# Reading an Interface Swap by Swap: A Minibinder on a Bacterial Thioesterase

The target is 4-hydroxybenzoyl-CoA thioesterase from Alphaproteobacteria; the chain used here may be one domain of it. The binder is a 71-residue minibinder. Every structure and every effect on binding below is computed, and none has been tested at the bench.

Target sequence: MLEYSVSFGDCDPAGIVFYPRTYAWFDRAFHDWLRNFGGHGKICQTLGAVGIGLLEAKAQFRRPMRDGDRLRIALSIEEWGRKTLRLGYEITVAGEVAAVGGELRGLFTPAGDAIVASDIEVLRKLLGEDG

Starting binder sequence: GLPSWYSMPEEIEEVLGDLPFYQAVQDLRDRKENFEIELKVEINEDGDPVWVARLFDKDDELIAEATRKIR

This is the structural model for those sequences.
């Protein structure tokens, strides 16, 4: 759970959150969760990865979020695939859902001159998400 | 701004800020409609990875699309 106070700098001139900020907040919530395991950099170093990167993201916008709103951003794990992690997000303001979203992430590792998505089981086990 | 230490490419902000795409989002917002924005990594005709942003209205109809090449 991440809490965030919307500032005017997050908003368009009408005082409504500029929607790309929502994706940055999902990403921040994800990395805040990873902090419990040493953070993105340490995790990638341990796994020999270049990143836990984004393949897909989505958000359904249900209510405007405004300058001064206090957001609660909840992260959940929806699915571990073979090469992917699917995450869900819910943003609430004063107990009301303002947006729902999700991400699909992969574990990207070097392969010669390229970067490839590798099996994600090593990440799943490191995060204690045994299945 | 966004934390510089996370791995999300700046291309995401650029594709989502594409002016025609932005204007389409603002139109739905002004009508007070729910809308969904989807981002995907896709491979273009040249074999290059690109971010594709797609805007869907409340009836799941595609309203707008923008792309940005991933560096």
């Amino acid at each position: 759970m991440l809490e965030y106070s919307v500032s005017f700098g997050d908003c368009d001139p009408a005082g409504i959150v500029f929607y790309p900020r929502t994706y940055a907040w999902f990403d921040r919530a994800f990395h805040d969760w990873l902090r419990n395991f040493g953070g993105h950099g340490k995790i990638c170093q341990t796994l020999g990865a270049v990143g836990i990167g984004l393949l897909e993201a989505k958000a359904q916008f249900r209510r405007p979020m405004r300058d001064g709103d206090r957001l609660r951003i909840a992260l959940s794990i929806e699915e571990w695939g073979r090469k992917t992690l699917r995450l869900g997000y819910e943003i609430t303001v004063a107990g009301e859902v303002a947006a729902v979203g999700g991400e699909l992430r992969g574990l990207f590792t070097p392969a010669g001159d390229a970067i490839v998505a590798s099996d994600i089981e090593v990440l799943r086990k490191l995060l204690g998400e045994d299945g | 701004g966004l934390p510089s230490w996370y791995s999300m490419p700046e291309e995401i902000e650029e594709v989502l800020g594409d002016l025609p795409f932005y204007q389409a989002v603002q139109d739905l917002r002004d009508r007070k409609e729910n809308f969904e924005i989807e981002l995907k990594v896709e491979i273009n005709e040249d074999g290059d990875p690109v971010w594709v942003a797609r805007l869907f209205d409340k009836d799941d109809e595609l309203i707008a699309e923008a792309t940005r090449k991933i560096r």

The starting design lays two helices and a strand across the target. From helix 1, Met8 packs on the target's Asp27, and Leu16 sits on Tyr19, Pro20 and Tyr23, with its backbone hydrogen-bonded to Tyr19. From helix 2, Tyr22 covers Phe18 and Tyr19, Val25 rests on Tyr19, and Arg29 forms a salt bridge with Asp12. Binder strand 1 runs along a target strand, pairing backbone to backbone: Phe35 with Phe61, Ile37 with Ala59, Leu39 with Ala57, and Val41 with Leu55. Trp51, on strand 2, packs on Leu54.

Each trial below swaps several residues at once in the running best. Try to guess each outcome before reading on.

## Trial 1: Pro9→Leu + Gly17→Thr + Phe35→Tyr

Pro9 and Gly17, both in helix 1, have no steady contact with the target. Phe35, on strand 1, packs on the target's Phe61 and pairs with its backbone. The triple variant shows improved predicted binding to the target, so it becomes the running best. Leu9 now packs on Asp27 and Thr17 on Phe18, while Tyr35 keeps both of Phe35's contacts. The likely reason is the extra contact from helix 1, though the three swaps are not separated.

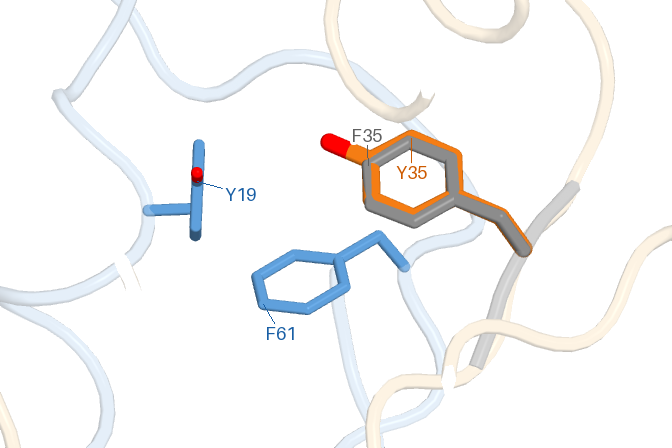
Close-up of Phe35→Tyr, with the old side chain in gray, the new one in orange, and the target's Tyr19 and Phe61 in blue. The close-ups each come from a single predicted structure, whose polar contacts are dashed; the text counts only contacts that most of the models share.

## Trial 2: Arg29→His + Leu39→Asn + Val41→Thr

Arg29 holds the salt bridge to Asp12 and packs on Ile16. Leu39 packs on Tyr23 and Ala57, and Val41 packs on Leu55. Modelled scoring of this trio places it far below the running best, which stands. His29 keeps only Ile16. Asn39 gains hydrogen bonds to Tyr23 and to the backbone of Ala57, and Thr41 keeps its strand pairing but no longer packs on Leu55. A plausible reason is that polar side chains replace greasy ones in the middle of the strand, and the new hydrogen bonds do not repay that.

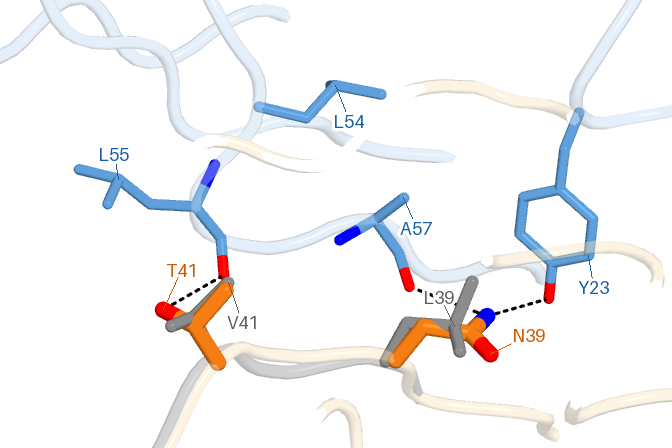
Close-up of Leu39→Asn and Val41→Thr, with the target's Tyr23, Leu54, Leu55 and Ala57.

## Trial 3: Leu16→Asp + Tyr22→Phe + Leu39→Tyr

Leu16 packs on Pro20 and Tyr23 and has its backbone bond to Tyr19. Tyr22 covers Phe18 and Tyr19, and Leu39 packs on Tyr23 and Ala57. This binder is predicted to bind more weakly than the running best, which is kept. Asp16 hardly contacts the target, Phe22 keeps both of Tyr22's contacts, and Tyr39 holds Tyr23 but not Ala57. A charged Asp is a poor replacement for a greasy Leu against these rings, which probably accounts for part of the loss.

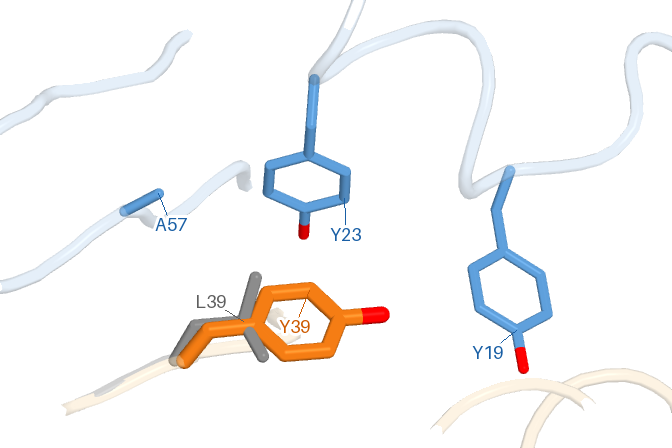
Close-up of Leu39→Tyr, with the target's Tyr19, Tyr23 and Ala57.

## Trial 4: Val25→Ile + Tyr35→Phe + Glu36→Arg

Val25 packs on Tyr19, Tyr35 on Phe61, and Glu36, on the same strand, on Gln60. What these swaps do to predicted binding is weaken it, and the running best carries on. All three new side chains keep the contacts of the old ones; the only loss is elsewhere, where Tyr22 lets go of Phe18. Glu36→Arg reverses a charge and is the most drastic change chemically, but the contacts do not show that it is to blame.

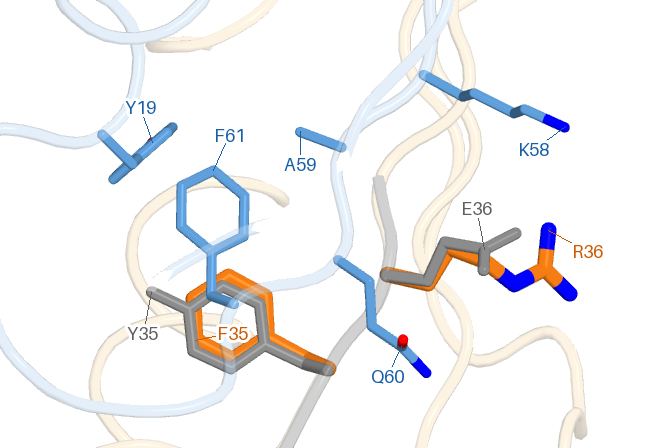
Close-up of Tyr35→Phe and Glu36→Arg, with the target's Tyr19, Lys58, Ala59, Gln60 and Phe61.

## Trial 5: Glu11→Asp + Tyr35→Phe + Val41→Arg

Glu11, in helix 1, has no steady contact. Tyr35 packs on Phe61 and Val41 on Leu55, each also pairing through its backbone. With these swaps installed, the design is expected to prove an equivalent binder, and the running best is unchanged. Phe35 and Arg41 keep every contact listed for Tyr35 and Val41. Arg has a long, partly greasy stem, which may be how it still covers Leu55 despite its charge.

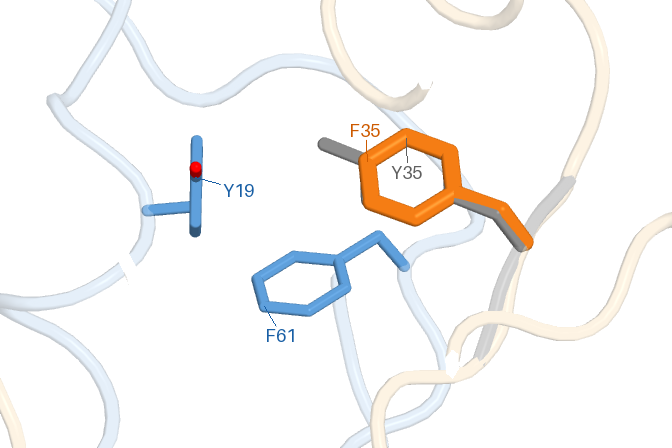
Close-up of Tyr35→Phe, with the target's Tyr19 and Phe61.

## Trial 6: Leu9→Met + Arg29→Tyr + Asn34→Leu

Leu9 packs on Asp27, Arg29 bridges to Asp12, and Asn34, in the loop before strand 1, packs on Arg62. Against the running best, this set is predicted to leave a poorer binder, so it is dropped. Met9 touches Ala24 as well as Asp27. Tyr29 gives up the salt bridge but adds Pro64 to Ile16, and Leu34 moves from Arg62 to Gln60. Contacts are gained as well as lost, so they do not explain the decline.

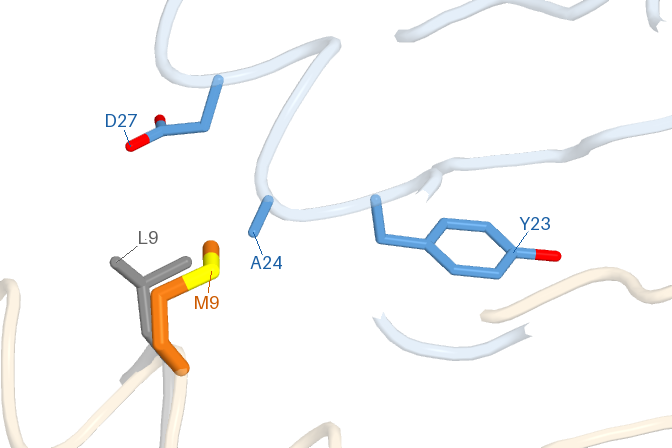
Close-up of Leu9→Met, with the target's Tyr23, Ala24 and Asp27.

## Trial 7: Glu36→Met + Ile37→Leu + Val41→Phe

All three lie on strand 1. Glu36 packs on Gln60, Ile37 on Tyr19, Tyr23 and Phe61, and Val41 on Leu55. The triple variant shows reduced predicted binding, and the running best remains. Met36 and Phe41 keep their partners, and the strand pairing survives. Leu37, however, no longer packs on Tyr23. That lost contact is a reasonable suspect, since Leu is the same size as Ile but differently branched.

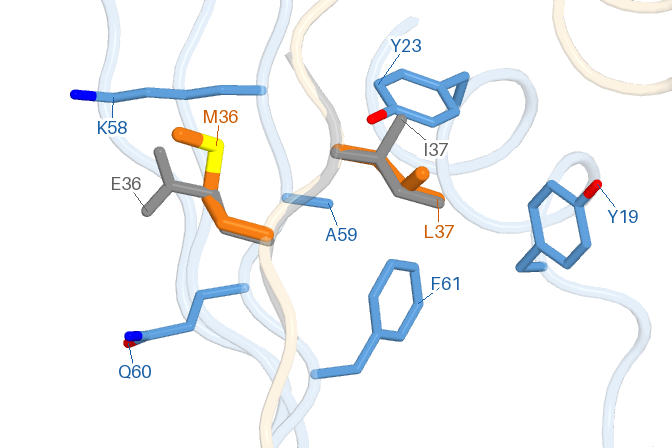
Close-up of Ile37→Leu and Glu36→Met, with the target's Tyr19, Tyr23, Lys58, Ala59, Gln60 and Phe61.

## Trial 8: Gln26→Val + Arg29→Tyr + Glu38→Tyr

Gln26, in helix 2, lightly grazes Asp12 and Tyr19. Arg29 makes its salt bridge to Asp12, and Glu38, on strand 1, has only faint contact with Ala57 and Lys58. Modelled scoring places this set below the running best, which stays in place. Val26 loses its contact, Tyr29 packs on Ile16 and Pro64, and Tyr38 packs on Lys58. More aromatic surface meets the target, yet the prediction falls; the contacts do not say why.

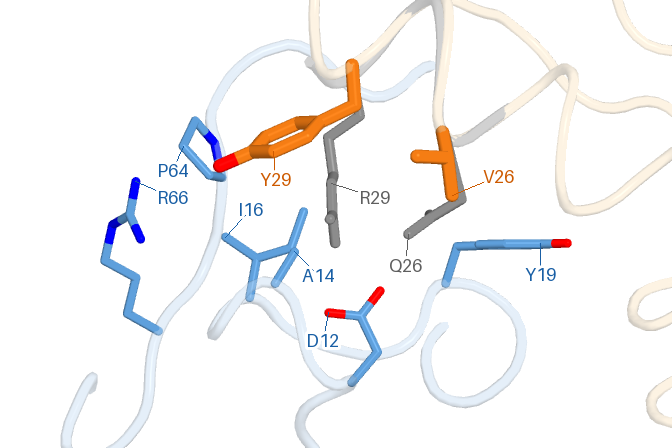
Close-up of Arg29→Tyr and Gln26→Val, with the target's Asp12, Ala14, Ile16, Tyr19, Pro64 and Arg66.

## Trial 9: Leu16→Val + Gln26→Asp + Arg29→His

Leu16 packs on Pro20 and Tyr23, Gln26 lies close to Asp12, and Arg29 bridges to Asp12. This binder is predicted to bind much more weakly than the running best, which is retained. Val16 keeps its backbone bond to Tyr19 and packs on Tyr19 and Pro20, but loses Tyr23. Asp26 has no steady contact, and His29 only grazes Tyr19. Val is smaller than Leu, so a shorter reach at position 16 may contribute.

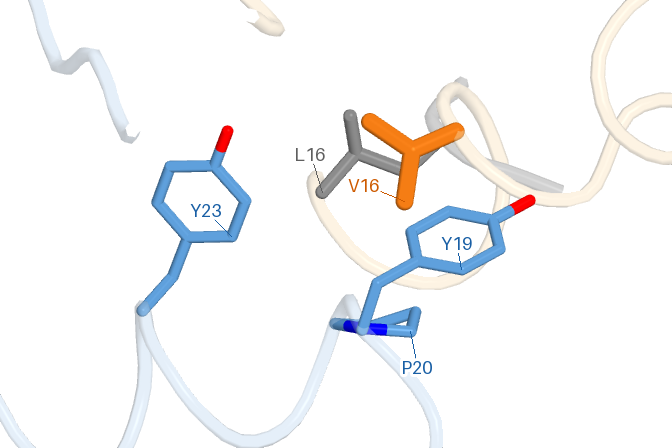
Close-up of Leu16→Val, with the target's Tyr19, Pro20 and Tyr23.

## Trial 10: Leu16→Ile + Tyr22→Arg + Lys40→Gln

Leu16 sits on Pro20 and Tyr23, Tyr22 on Phe18 and Tyr19, and Lys40, on strand 1, against Glu56. What these swaps do to predicted binding is leave it about as it is, so the running best does not change. Ile16 covers Tyr19, Pro20 and Tyr23 and keeps the backbone bond. Arg22 holds only Phe18, and Gln40 still packs on Glu56. Ile matches Leu in size and greasiness, which likely explains why position 16 tolerates it.

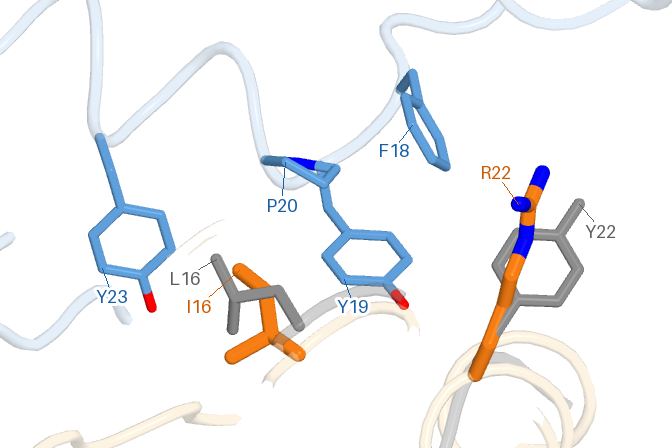
Close-up of Leu16→Ile and Tyr22→Arg, with the target's Phe18, Tyr19, Pro20 and Tyr23.

## Trial 11: Trp5→Gly + Asn34→Asp + Tyr35→Phe

Trp5, in the leading loop, only grazes Ile52. Asn34 packs on Arg62 and Tyr35 on Phe61. With these swaps installed, the design is predicted to prove an equivalent binder, and the running best holds. Gly5 contacts nothing steadily, while Asp34 and Phe35 keep the old partners. Asp34 places a negative charge by a positive Arg62, but no net gain appears. Trp5 had little contact to lose, which fits the level result.

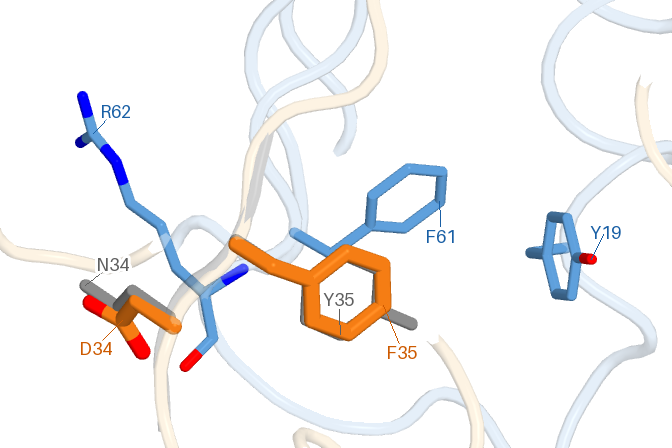
Close-up of Tyr35→Phe and Asn34→Asp, with the target's Tyr19, Phe61 and Arg62.

## Trial 12: Ile12→Lys + Glu33→Ala + Leu39→Phe

Ile12, in helix 1, lightly grazes Leu54. Glu33, in a loop, has no steady contact, and Leu39 packs on Tyr23 and Ala57. Against the running best, the trio is predicted to leave a poorer binder, and it is not carried forward. Phe39 adds Leu54 to its old partners, but elsewhere Met8 loses Leu54, Leu9 loses Asp27 and Asn34 loses Arg62. The bulkier ring may gain locally while disturbing the fit around it.

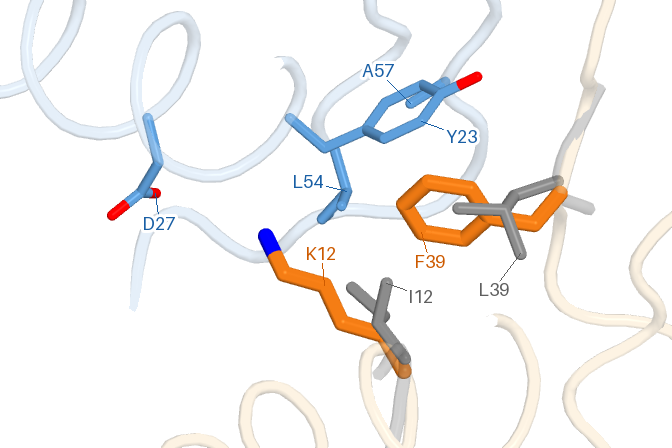
Close-up of Leu39→Phe and Ile12→Lys, with the target's Tyr23, Asp27, Leu54 and Ala57.

## Trial 13: Pro3→Leu + Ser4→Phe + Trp5→Gly

These are three neighbors in the leading loop. Pro3 and Ser4 have no steady contact, and Trp5 only grazes Ile52. The triple variant shows improved predicted binding and becomes the new running best. Leu3 packs on Gly53 and Phe108 and pairs through its backbone with Leu54; Phe4 packs on Val50, Gly51 and Gly53. Greasy side chains now cover a surface the loop had left open, a likely source of the gain, though the swaps were not tried singly.

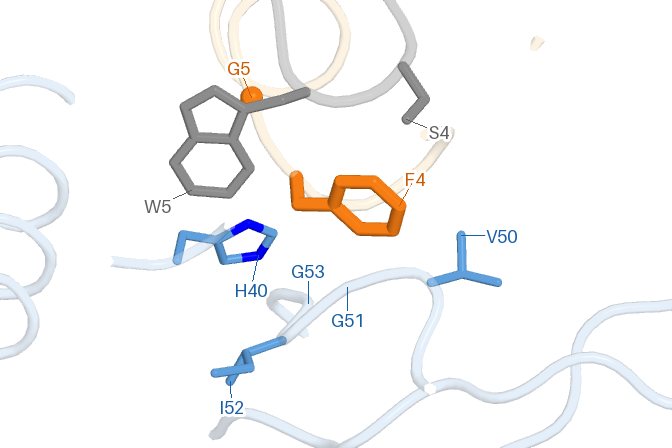
Close-up of Ser4→Phe and Trp5→Gly, the old binder laid onto the new pose, with the target's His40, Val50, Gly51, Ile52 and Gly53.

## Trial 14: Leu19→Pro + Arg29→Ile + Arg31→Lys

All three lie in helix 2. Leu19 and Arg31 have no steady contact; Arg29 bridges to Asp12 and packs on Ile16. Modelled scoring places this set level with the running best, which continues. Ile29 loses the salt bridge and merely grazes Ile16. The Asp12 bridge therefore seems to add little overall, perhaps because pulling charges out of water costs about as much as pairing them returns.

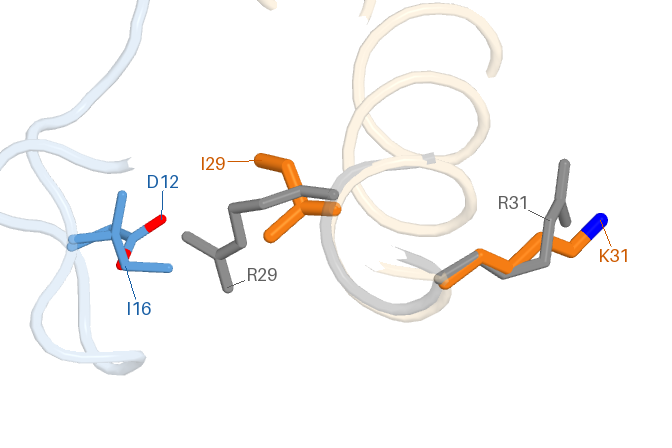
Close-up of Arg29→Ile and Arg31→Lys, with the target's Asp12 and Ile16.

## Trial 15: Leu39→Val + Val41→Gly + Trp51→Met

Leu39 packs on Tyr23 and Ala57, Val41 on Leu55, and Trp51 on Leu54. This binder is predicted to bind more weakly than the running best, which stays. Val39 loses Ala57, Gly41 keeps only its strand pairing, and Met51 has no steady contact. Leu3 also loses its contacts with Gly53, Leu54 and Phe108. Three smaller side chains cover less greasy surface, which probably matters here.

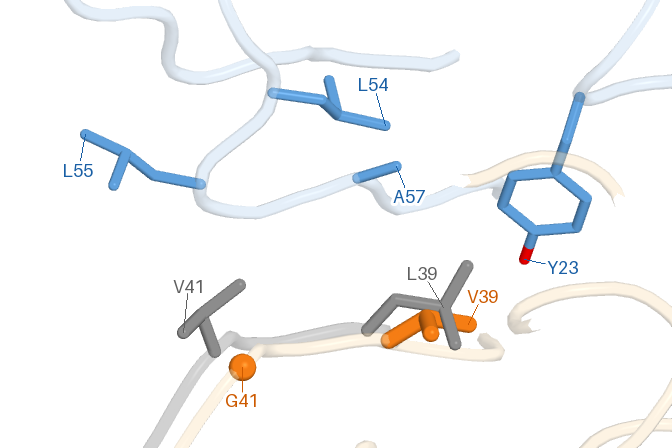
Close-up of Leu39→Val and Val41→Gly, with the target's Tyr23, Leu54, Leu55 and Ala57.

## Trial 16: Asp18→Lys + Asn34→Pro + Asp59→Asn

Asp18 and Asp59 sit in loops away from steady contact, while Asn34 packs on Arg62. What these swaps do to predicted binding is leave it about the same, and the running best is kept. Pro34 has only light contact with Phe61 and Arg62. Asn34's contact was probably worth little, and the other two positions had none to lose.

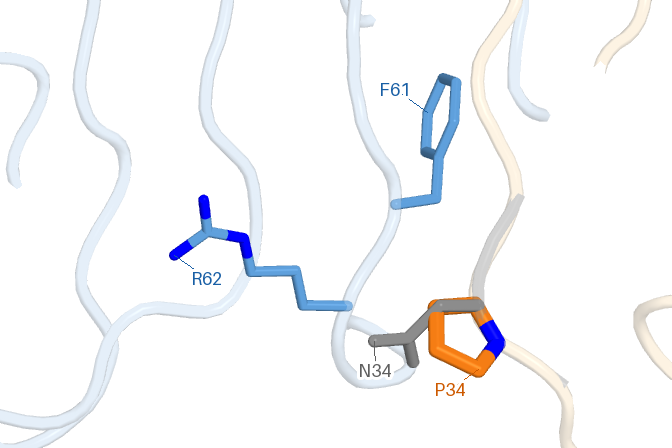
Close-up of Asn34→Pro, with the target's Phe61 and Arg62.

## Trial 17: Leu3→Gln + Glu38→Tyr + Lys40→Tyr

Leu3 packs on Gly53 and Phe108 and pairs with Leu54. Glu38 has faint contact with Ala57 and Lys58, and Lys40 packs on Glu56. With these swaps installed, the design is predicted to prove a far inferior binder, so the running best stands. Gln3 loses all its steady contacts, though Leu2 picks up Phe108; Tyr38 packs on Lys58 and Tyr40 on Glu56. Polar Gln suits a greasy patch poorly, a likely part of the loss.

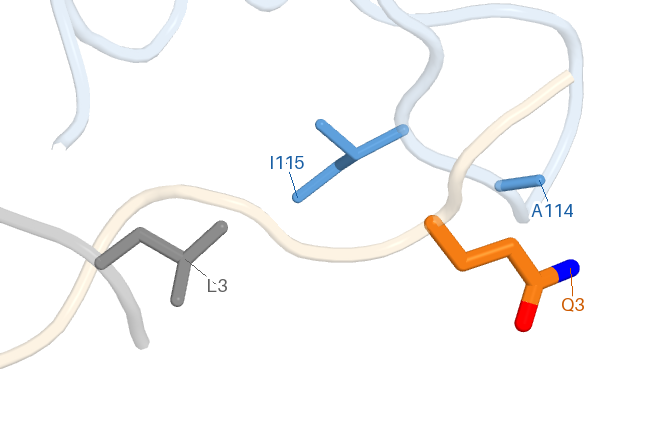
Close-up of Leu3→Gln, the old binder laid onto the new pose, with the target's Ala114 and Ile115.

## Trial 18: Leu16→Phe + Val25→Ile + Glu38→Asn

Leu16 packs on Pro20 and Tyr23, Val25 on Tyr19, and Glu38 only grazes Ala57 and Lys58. Against the running best, this set is predicted to leave a much poorer binder, and it is set aside. Phe16 and Ile25 keep the old contacts, Phe16 adds Tyr19, and Asn38 packs on Lys58. Yet Leu3 loses Gly53 and Leu54, and Phe4 loses Val50. The larger Phe may not fit without shifting the binder.

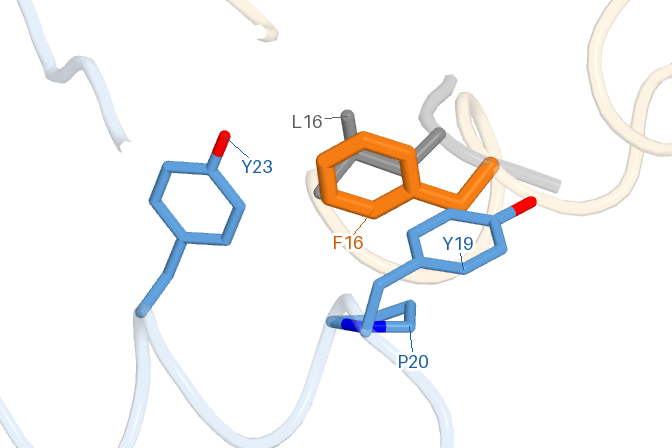
Close-up of Leu16→Phe, with the target's Tyr19, Pro20 and Tyr23.

## The Overall Best Design

The overall best is the design from Trial 13, which combines Pro3→Leu + Ser4→Phe + Trp5→Gly with the earlier Pro9→Leu + Gly17→Thr + Phe35→Tyr. It is predicted to bind far better than the starting design.

Final binder sequence: GLLFGYSMLEEIEEVLTDLPFYQAVQDLRDRKENYEIELKVEINEDGDPVWVARLFDKDDELIAEATRKIR

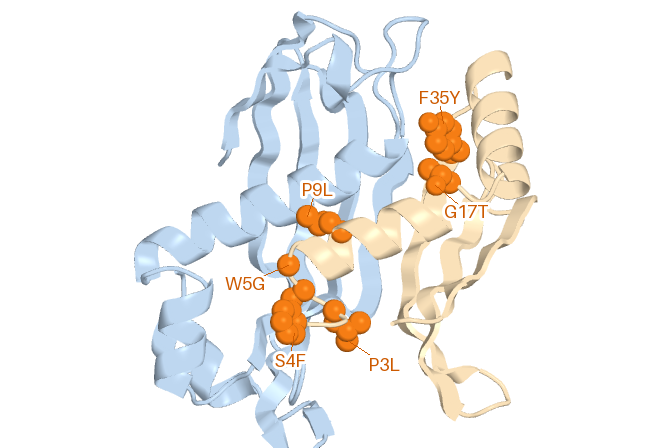
The whole final complex, target in pale blue and binder in pale orange, with the side chains that differ from the start as orange spheres.

## What This Target Wants from a Binder

The predictions favor a greasy center. At position 16, facing Tyr19, Pro20 and Tyr23, Leu and Ile do equally well, while Asp, Val and Phe appear only in trials that decline. At position 39, against Tyr23 and Ala57, Leu is the safe choice: Asn, Tyr, Phe and Val all came with losses, though always alongside other swaps. Ile37 looks worth keeping for its contact with Tyr23.

They also favor a greasy leading loop, with Leu3 and Phe4 covering Val50, Gly51, Gly53 and Phe108. A polar residue at position 3 is best avoided. Position 5 can be Gly.

Other positions are more forgiving. Position 35 accepts Phe or Tyr against Phe61. Position 41 accepts Val or Arg over Leu55, while Thr, Phe and Gly came with losses. Position 34 tolerates Asp or Pro near Arg62, and Gln can replace Lys40 beside Glu56. The Arg29 salt bridge to Asp12 looks dispensable, since Ile does as well, but His and Tyr there appeared only in declining trials.

Two habits follow. Prefer a side chain that fills its pocket without crowding it, and do not count contacts as proof: several trials kept or gained them and still fell in the predictions.